The surface covered by this nanobody, on a cystatin domain-containing protein from Anopheles, was the face of a β-sheet together with the helices and loops at its edges. Nothing here was measured in a binding experiment: all structures and outcomes were computed.

Target: MAEEQQKEELCGGVQAEDDLQNPEHDKRITTALATTDGHAGKSYKMHSVTKQVVAGMKYVYIISFESDDSDQKYMISVWERPWLKDPAEAQIITFKEYTPNE

Starting nanobody: QVQLVESGGGLVQPGGSLRLSCAASGITIRDNPLGWYRQAPGKQRELVARSVEYLKDIYADSVKGRFTISRDNDKSTVYLQMNSLKPEDTAVYYCNIIVFDYRRGTITESWGQGTQVTVSS

The predicted pose of the binder on its target:
């Protein structure tokens, strides 16, 4: 059974990541959480990953925290341009609450 | 059409202070990284400070403890408070917003026109 419904060919090469077990994803999420005000070191469940070839690579993670009783999800975006010398430019992170279907 | 307009630059003596403002239109700023960059003559543009909602503010090492970024989401404005100014802070300062379009998967940067800051005795 394939993801047959919608093989969306997105501009810019956005594609679902097929290996949620890749340790580089946990490394990116852990780094992003360390930069938040209050979520550093929390255990989480990774619901999805997408990646896109841009100038560099953009990863978008949908996660939830295992410590929460709610089903609140969060979106983490990580834009990596590894050729840049300033680490703050080489990795740009966002974090926000995520509500599906919005 | 995102537009950014900087103001507040000028001439100031070493040790003085200036407050830069950047008014954004055509976008809600809450979810987007907002930054201040600067470019001195003959040098590459460098990040000075970045604010991302829910994340710790980022500062260049050369300005830590002297500069403070802040935002007012209701006024769609980002600020840079610059204290204890030094001659090496002389540059054109640019406001920047990074927009992640999650539907299209694109990343778009918008820049202001820049405002000159000159620190001279």
């Amino acid at each position: 059974m394939a993801e047959e419904q919608q093989k969306e060919e997105l501009c810019g090469g956005v594609q679902a990541e097929d290996d949620l077990q890749n340790p580089e994803h946990d490394k990116r999420i852990t780094t992003a959480l360390a930069t938040t005000d209050g979520h550093a070191g929390k255990s989480y469940k990774m619901h999805s990953v997408t990646k896109q070839v841009v100038a560099g690579m953009k990863y978008v993670y949908i996660i939830s925290f295992e410590s929460d009783d709610s089903d609140q999800k969060y979106m983490i975006s990580v834009w990596e341009r590894p050729w840049l010398k300033d680490p703050a430019e080489a990795q740009i992170i966002t974090f926000k609450e995520y509500t599906p279907n919005e | 059409q995102v537009q950014l307009v900087e103001s507040g630059g000028g001439l100031v003596q070493p040790g003085g202070s200036l407050r830069l403002s950047c008014a954004a239109s055509g976008i809600t700023i809450r979810d987007n990284p907002l930054g201040w960059y600067r470019q001195a003559p003959g040098k590459q543009r460098e990040l000075v400070a970045r604010s991302v909602e829910y994340l710790k503010d980022i500062y260049a090492d050369s300005v830590k403890g002297r500069f403070t970024i802040s935002r007012d989401n209701d006024k769609s404005t980002v600020y840079l408070q610059m204290n204890s100014l030094k001659p090496e802070d002389t540059a054109v300062y640019y406001c920047n917003i990074i927009v992640f379009d999650y539907r299209r998967g694109t990343i778009t940067e918008s820049w202001g026109q820049g405002t000159q800051v000159t620190v001279s005795s």

Residues were numbered sequentially along each chain, without an antibody numbering scheme. Initially, the binder's CDR2 loop met target T35, T36, D37 and F95, while CDR3 lay across target K58, S77 and W79. Binder Y37 and R50 engaged target E89. Every mutation was made in the binder, and each variant was built on and compared with the reference, the best design up to that point.

## Variant 1: CDR3

G105→Y brought a large predicted loss. The glycine backbone had hydrogen-bonded to target Q52 and K58, but the variant could not be placed reliably. An aromatic ring may have been hard to accommodate so close to the sheet.

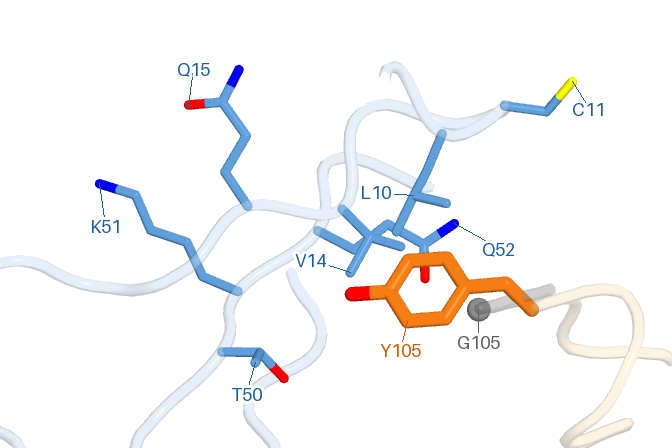
G105→Y, laid onto the earlier pose near target V14, T50 and Q52, with the old side chain gray, the new one orange and target residues blue. Only one of the repeated predictions is pictured each time, with dashes for its possible hydrogen bonds; the text goes by what most predictions agree on, which may be fewer bonds.

## Variant 2: CDR2

Y54→S left the prediction essentially unchanged, and the reference stayed. Serine gave up the ring's contact with target F95 but kept the backbone hydrogen bond to target D37, while binder D31 reached target K96. The tyrosine ring therefore seemed dispensable.

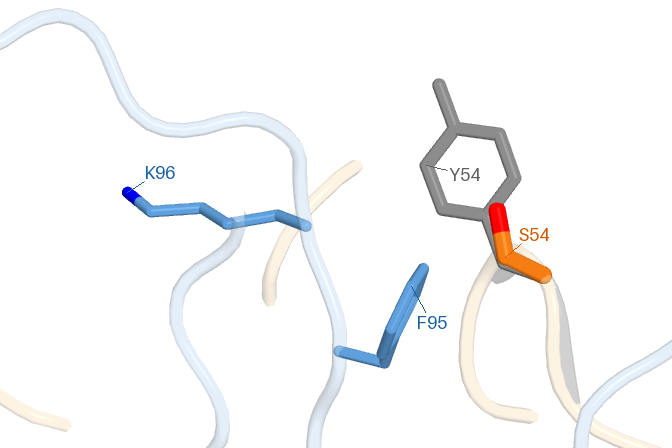
Y54→S beside target F95 and K96.

## Variant 3: CDR3

With I98→N + Y102→Q + E109→W, the predicted loss was large. No dependable binding arrangement emerged. Binder I98 had rested on target W79 and I92, Y102 had touched target M75 and hydrogen-bonded to S77 and T94, and E109 had only grazed the target. Losing nonpolar contact may have hurt, but the mutations could not be separated.

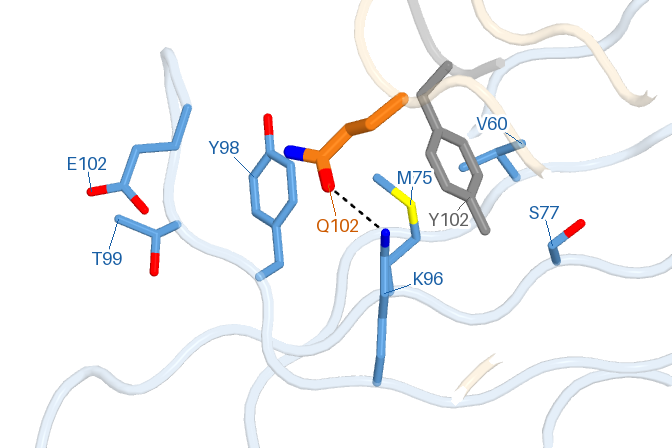
Y102→Q among target V60, M75, S77 and K96.

## Variant 4: CDR1 and CDR3

D31→E + P33→L + T106→I produced a predicted loss. Leucine added target I92 to proline's contact with T94, but binder I98 lost its own contact with that isoleucine, perhaps through competition for space. Binder E31 still only brushed target K96, and I106 found no steady partner. New CDR2 contacts with target A34 and T94 did not compensate.

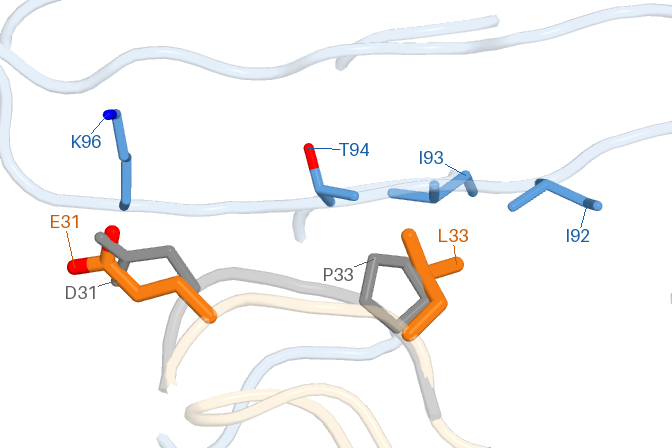
P33→L and D31→E near target I92, T94 and K96.

## Variant 5: CDR1 and CDR2

A large predicted loss followed D31→E + R50→Q + L55→V. Binder E31 formed a salt bridge with target K96, but glutamine lost arginine's salt bridge to target E89 and its hydrogen bond to the A88 backbone. Leucine had nestled among target T35, T36, I93 and F95, whereas the shorter valine reached only T35. Those lost contacts probably outweighed the new charge pair.

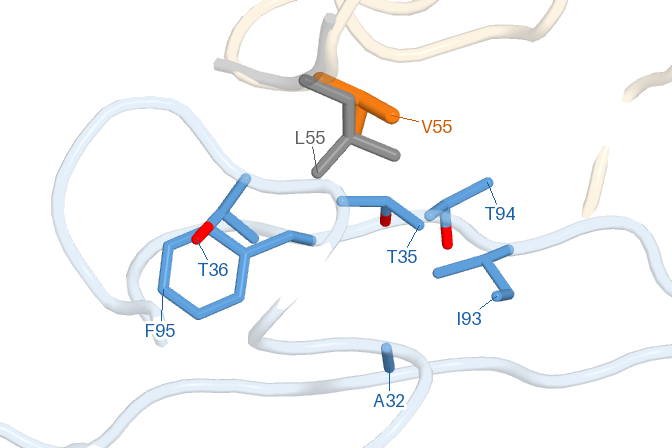
L55→V beside target T35, T36, I93 and F95.

## Variant 6: CDR3

R104→F + I107→P gave a predicted gain and became the reference. Phenylalanine settled against target V14, which arginine had scarcely reached. Proline kept isoleucine's contacts with target K58 and W79 and added V54. Binder T106 also met that valine, and the D101 backbone bonded to target K58. Better nonpolar contact and a stiffer loop were both plausible contributors.

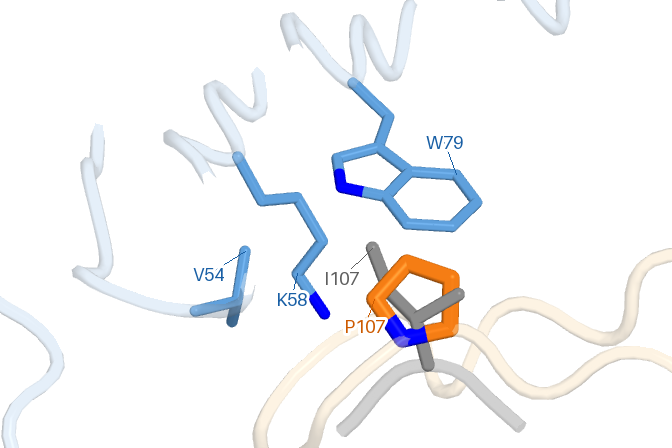
I107→P beside target V54, K58 and W79.

## Variant 7: CDR2 and CDR3

V52→M + G105→L made no appreciable predicted difference and was not kept. Methionine lay against target T94 as valine had, although binder L55 slipped off target T35. Leucine preserved the backbone hydrogen bond to target K58, so binder position 105 did not strictly require glycine.

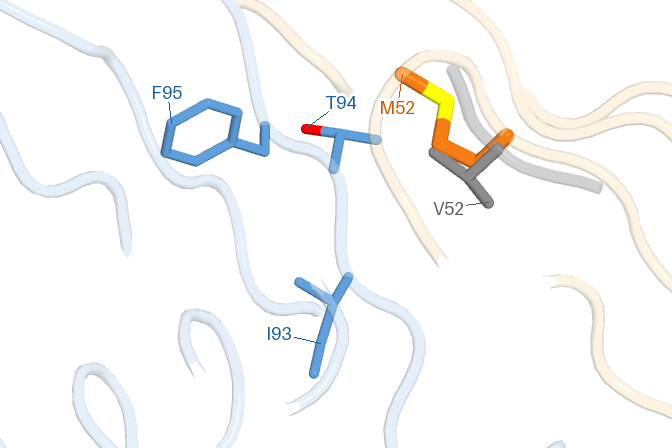
V52→M near target I93, T94 and F95.

## Variant 8: CDR2

The prediction held level with K56→M, leaving the reference in place. Both residues leaned on target T35 and bonded to it backbone to backbone, suggesting that lysine's charge mattered little. Elsewhere, binder Y102 lost touch with target M75.

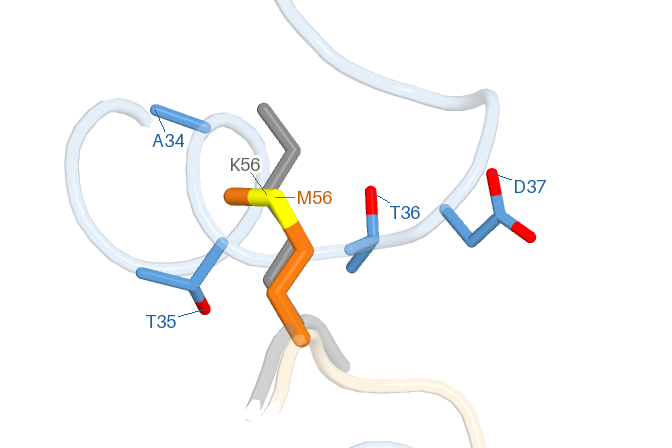
K56→M alongside target A34, T35, T36 and D37.

## Variant 9: CDR2 and CDR3

Y54→R + I98→V + Y102→H yielded a predicted gain, and all three were carried forward. Arginine retained tyrosine's contacts with target D37 and F95. Valine kept target W79 but released I92, which binder P33 picked up. Histidine left target M75 to binder R103, and its backbone bonded to target K58 as binder D101's bond lapsed. Binder I58 also reached target A88. Smaller CDR3 side chains may have let their neighbours settle, though no mutation could be credited alone.

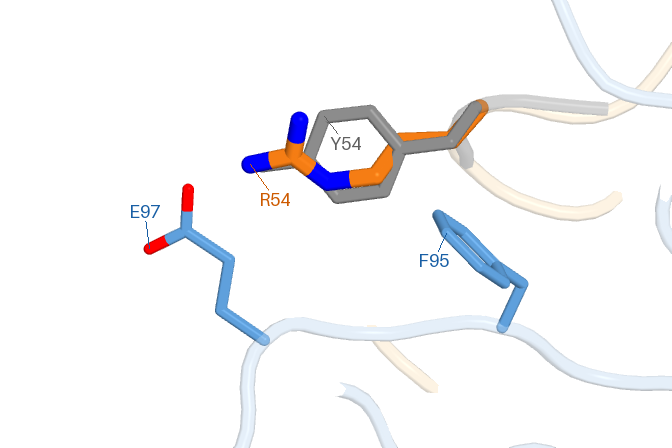
Y54→R near target F95 and E97.

## Variant 10: CDR1 and CDR3

D31→T + P33→K + H102→Y led to a large predicted loss. The modelled complex was too uncertain to interpret. The mutations removed binder D31's salt bridge with target K96 and put a charge where proline had touched target I92 and T94. Since tyrosine had been tolerated at binder position 102 earlier, the CDR1 changes were likelier causes.

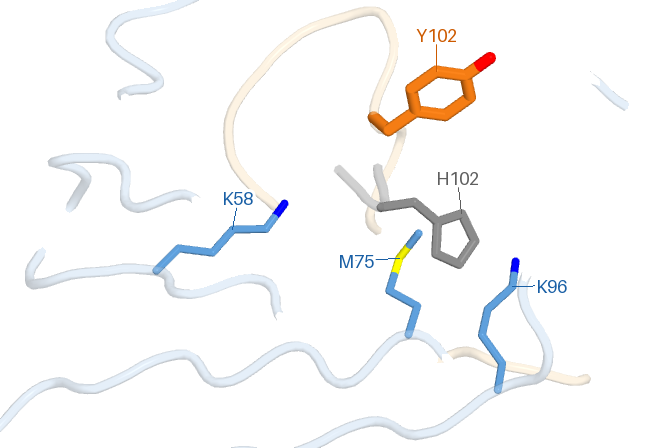
H102→Y, laid onto the earlier pose near target K58, M75 and K96.

## Variant 11: CDR3

For V98→F + T106→M + P107→W, the outcome was a large predicted loss. Phenylalanine added target I92, and tryptophan kept proline's partners, but methionine lost threonine's hydrogen bond to target Q52 and its contact with V54. Binder F100 shifted off target S77 and W79 toward Q52 and K58, suggesting that the added bulk crowded the loop.

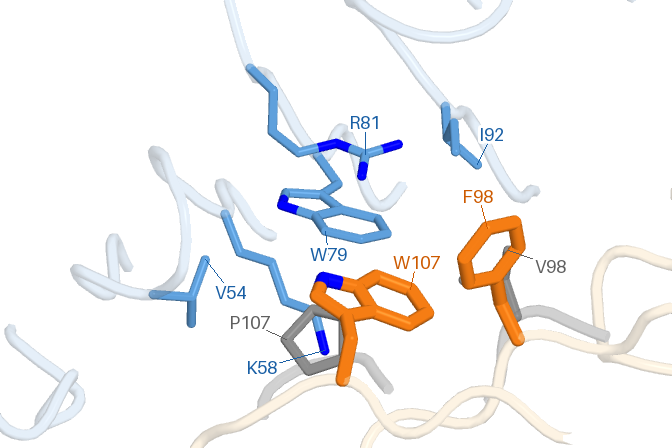
P107→W and V98→F around target V54, K58, W79 and I92.

## Variant 12: CDR2 and CDR3

R50→K + L55→K + F104→Y came with a large predicted loss. Despite keeping the charge, binder K50 reproduced neither of arginine's bonds to target A88 and E89, and binder Y37 lost its hydrogen bond to E89. Binder K55 made polar bonds to target T35 and I93 but gave up F95. Tyrosine added target L10 to the V14 contact. Lysine probably lacked both arginine's branched bonding geometry and leucine's nonpolar fit.

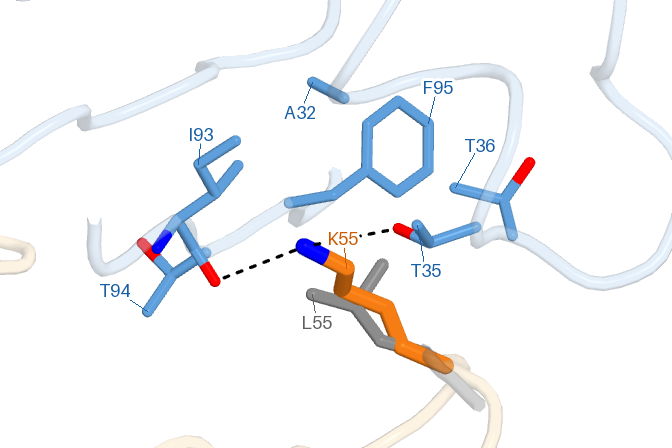
L55→K among target T35, T36, I93 and F95.

## Variant 13: CDR3

F100→N alone delivered a predicted gain and became the reference. Phenylalanine had covered target S77, W79 and T94, whereas asparagine hydrogen-bonded to target K58 and S77. A compact amide apparently suited this partly polar patch better than a large ring.

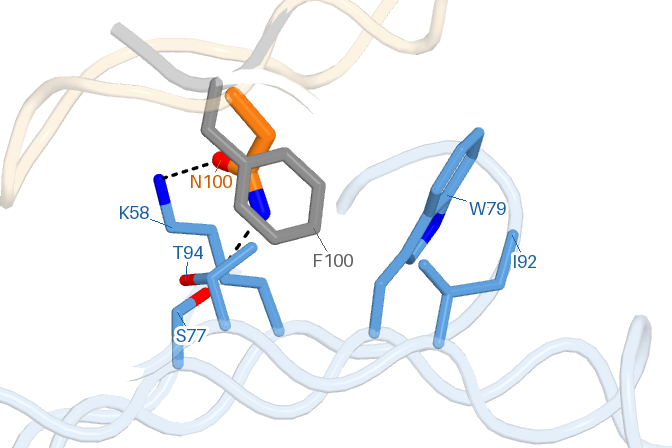
F100→N among target K58, S77, W79 and T94.

## Variant 14: CDR2 and CDR3

L55→P + P107→A resulted in a large predicted loss. Of leucine's partners, proline retained only target T35, while alanine lost steady contact with target V54, K58 and W79. Backbone bonds from binder D101 and R103 disappeared too. Both replacements were probably too small to fill their sites.

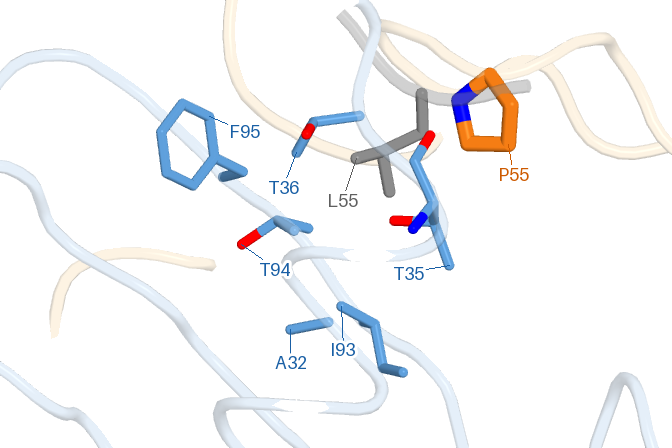
L55→P near target T35, T36, I93 and F95.

## Variant 15: CDR3

A predicted loss accompanied N100→L + D101→E + P107→L. Binder L100 touched more of the sheet but lost the hydrogen bond to target S77. Binder E101 rested on target K96 without aspartate's backbone bond, and L107 lost target K58. The backbones of binder R103 and F104 also let go, so broader contact seemed a poor trade for the hydrogen-bond network.

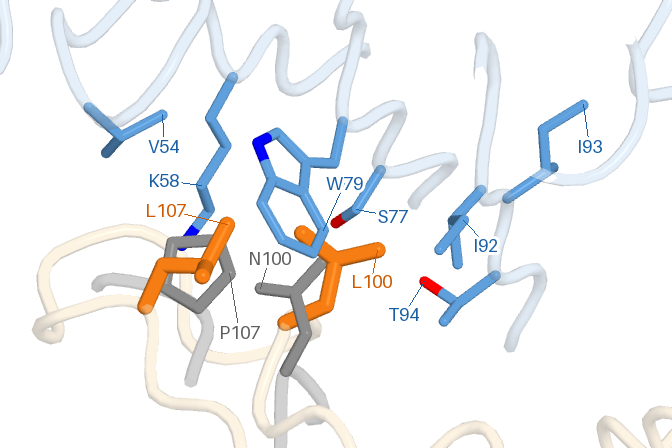
N100→L and P107→L near target V54, K58, S77 and W79.

## Variant 16: CDR2 and CDR3

R50→I + F104→Y + G105→S showed a large predicted loss. The variant had no trustworthy placement on the target. Isoleucine could not replace arginine's hydrogen bond to the target A88 backbone, a plausible cause. However, binder F104 had covered target L10 and V14, and G105 had bonded to target K58, so the CDR3 mutations could also have contributed.

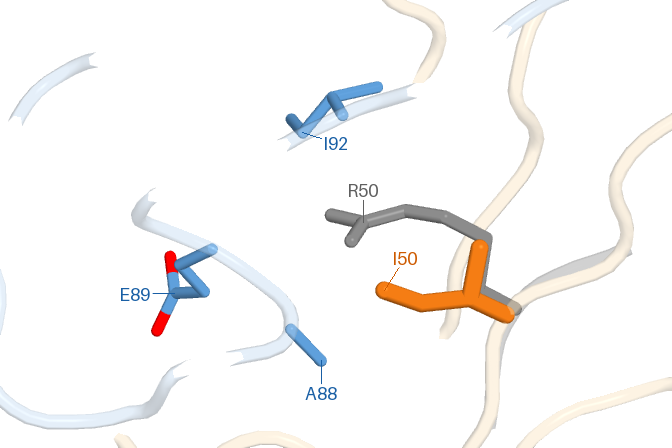
R50→I, laid onto the earlier pose beside target A88, E89 and I92.

## Variant 17: CDR3

H102→N was neutral in the prediction and was not adopted. Asparagine kept the backbone hydrogen bond to target K58, although binder R103 lost its own. The histidine ring itself appeared to contribute little.

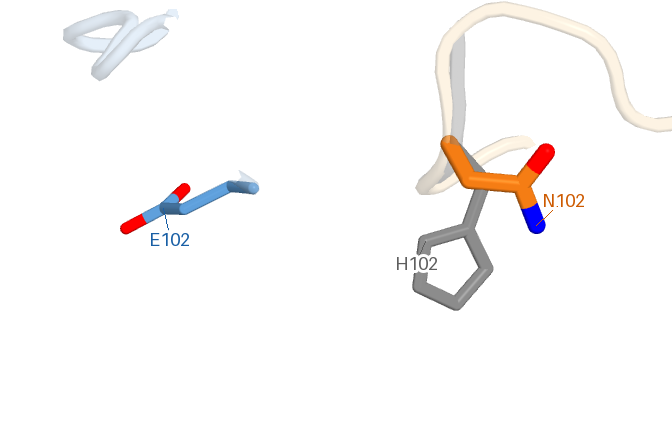
H102→N in the binder, near the target's E102.

## Variant 18: CDR3

G105→P incurred a large predicted loss. Proline merely skimmed target Q52 and K58, losing glycine's backbone bond to the lysine. Binder D101 switched its backbone bond from target K96 to K58, H102 lost its bond to K58, and R103 lost target S48. Proline's ring probably distorted a backbone shape that leucine had been able to preserve.

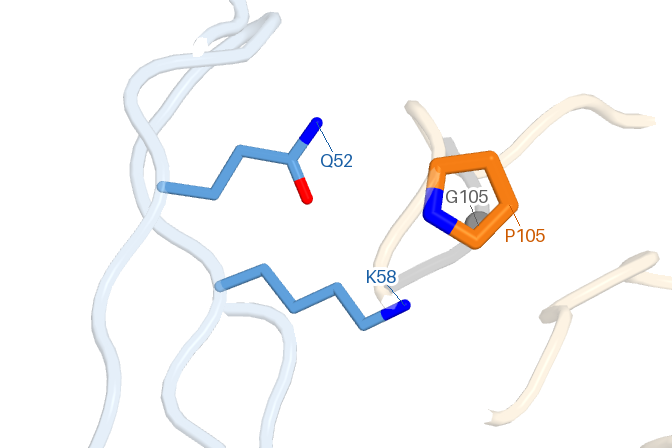
G105→P beside target Q52 and K58.

## Variant 19: CDR3

With R103→N + P107→D came a large predicted loss. Arginine had hydrogen-bonded to target S48, K58 and Y98 while lying along I62 and M75, but asparagine held no steady contact. Aspartate gained a salt bridge with target K58 and lost V54. Backbone bonds from binder D101, H102 and F104 vanished, suggesting that one charge pair could not replace the loop's anchoring.

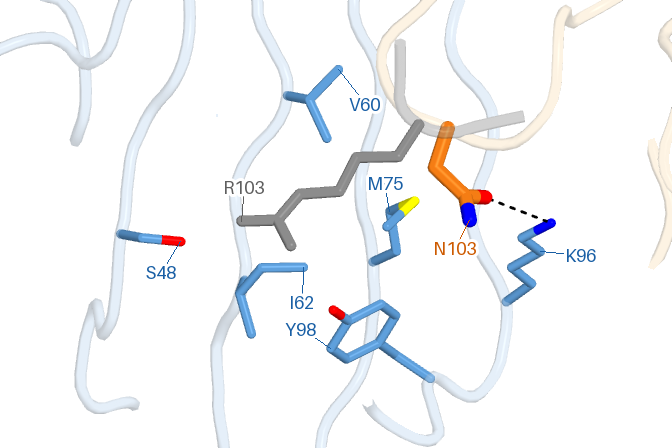
R103→N near target S48, I62, M75 and Y98.

## The best design and what the target favored

Variant 13 was the best overall, a large predicted gain over the start, with a confidently modelled interface. It carried Y54→R + I98→V + F100→N + Y102→H + R104→F + I107→P.

Final nanobody: QVQLVESGGGLVQPGGSLRLSCAASGITIRDNPLGWYRQAPGKQRELVARSVERLKDIYADSVKGRFTISRDNDKSTVYLQMNSLKPEDTAVYYCNIVVNDHRFGTPTESWGQGTQVTVSS

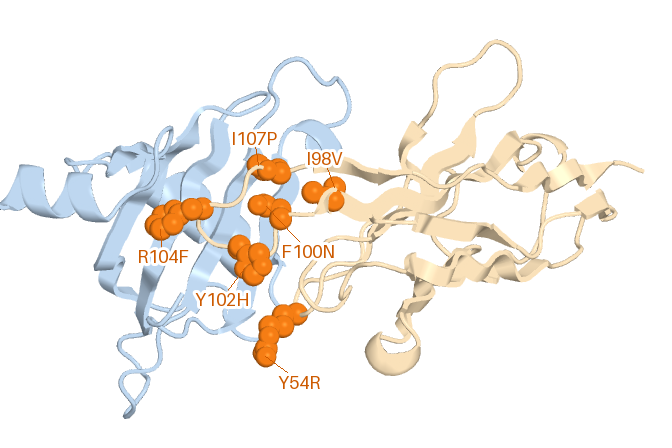
The whole final complex, with the target pale blue, the binder pale orange and side chains that differ from the start as orange spheres.

In CDR3, the predictions favored a backbone able to hydrogen-bond to target Q52, K58 and K96. Binder position 100 suited a small polar side chain bonding to target K58 and S77, and 103 a long arginine reaching target S48 and Y98. Binder 104 suited an aromatic ring against target L10 and V14, and 107 a proline against target V54, K58 and W79.

In CDR2, they favored arginine at binder 50, bonded to the target A88 backbone, and leucine at 55, seated among target T35, T36, I93 and F95. Every variant replacing either showed a large predicted loss, though always with other mutations present. Binder 54, 56 and 102 bonded through their backbones and tolerated some side-chain variety.

The predictions argued against tyrosine or proline at binder 105 and, less directly, against shrinking 55 or 103 and crowding 98, 106 and 107 with bulk. Added contacts or salt bridges were not favored when they came at the expense of the CDR3 hydrogen bonds or the CDR2 anchors.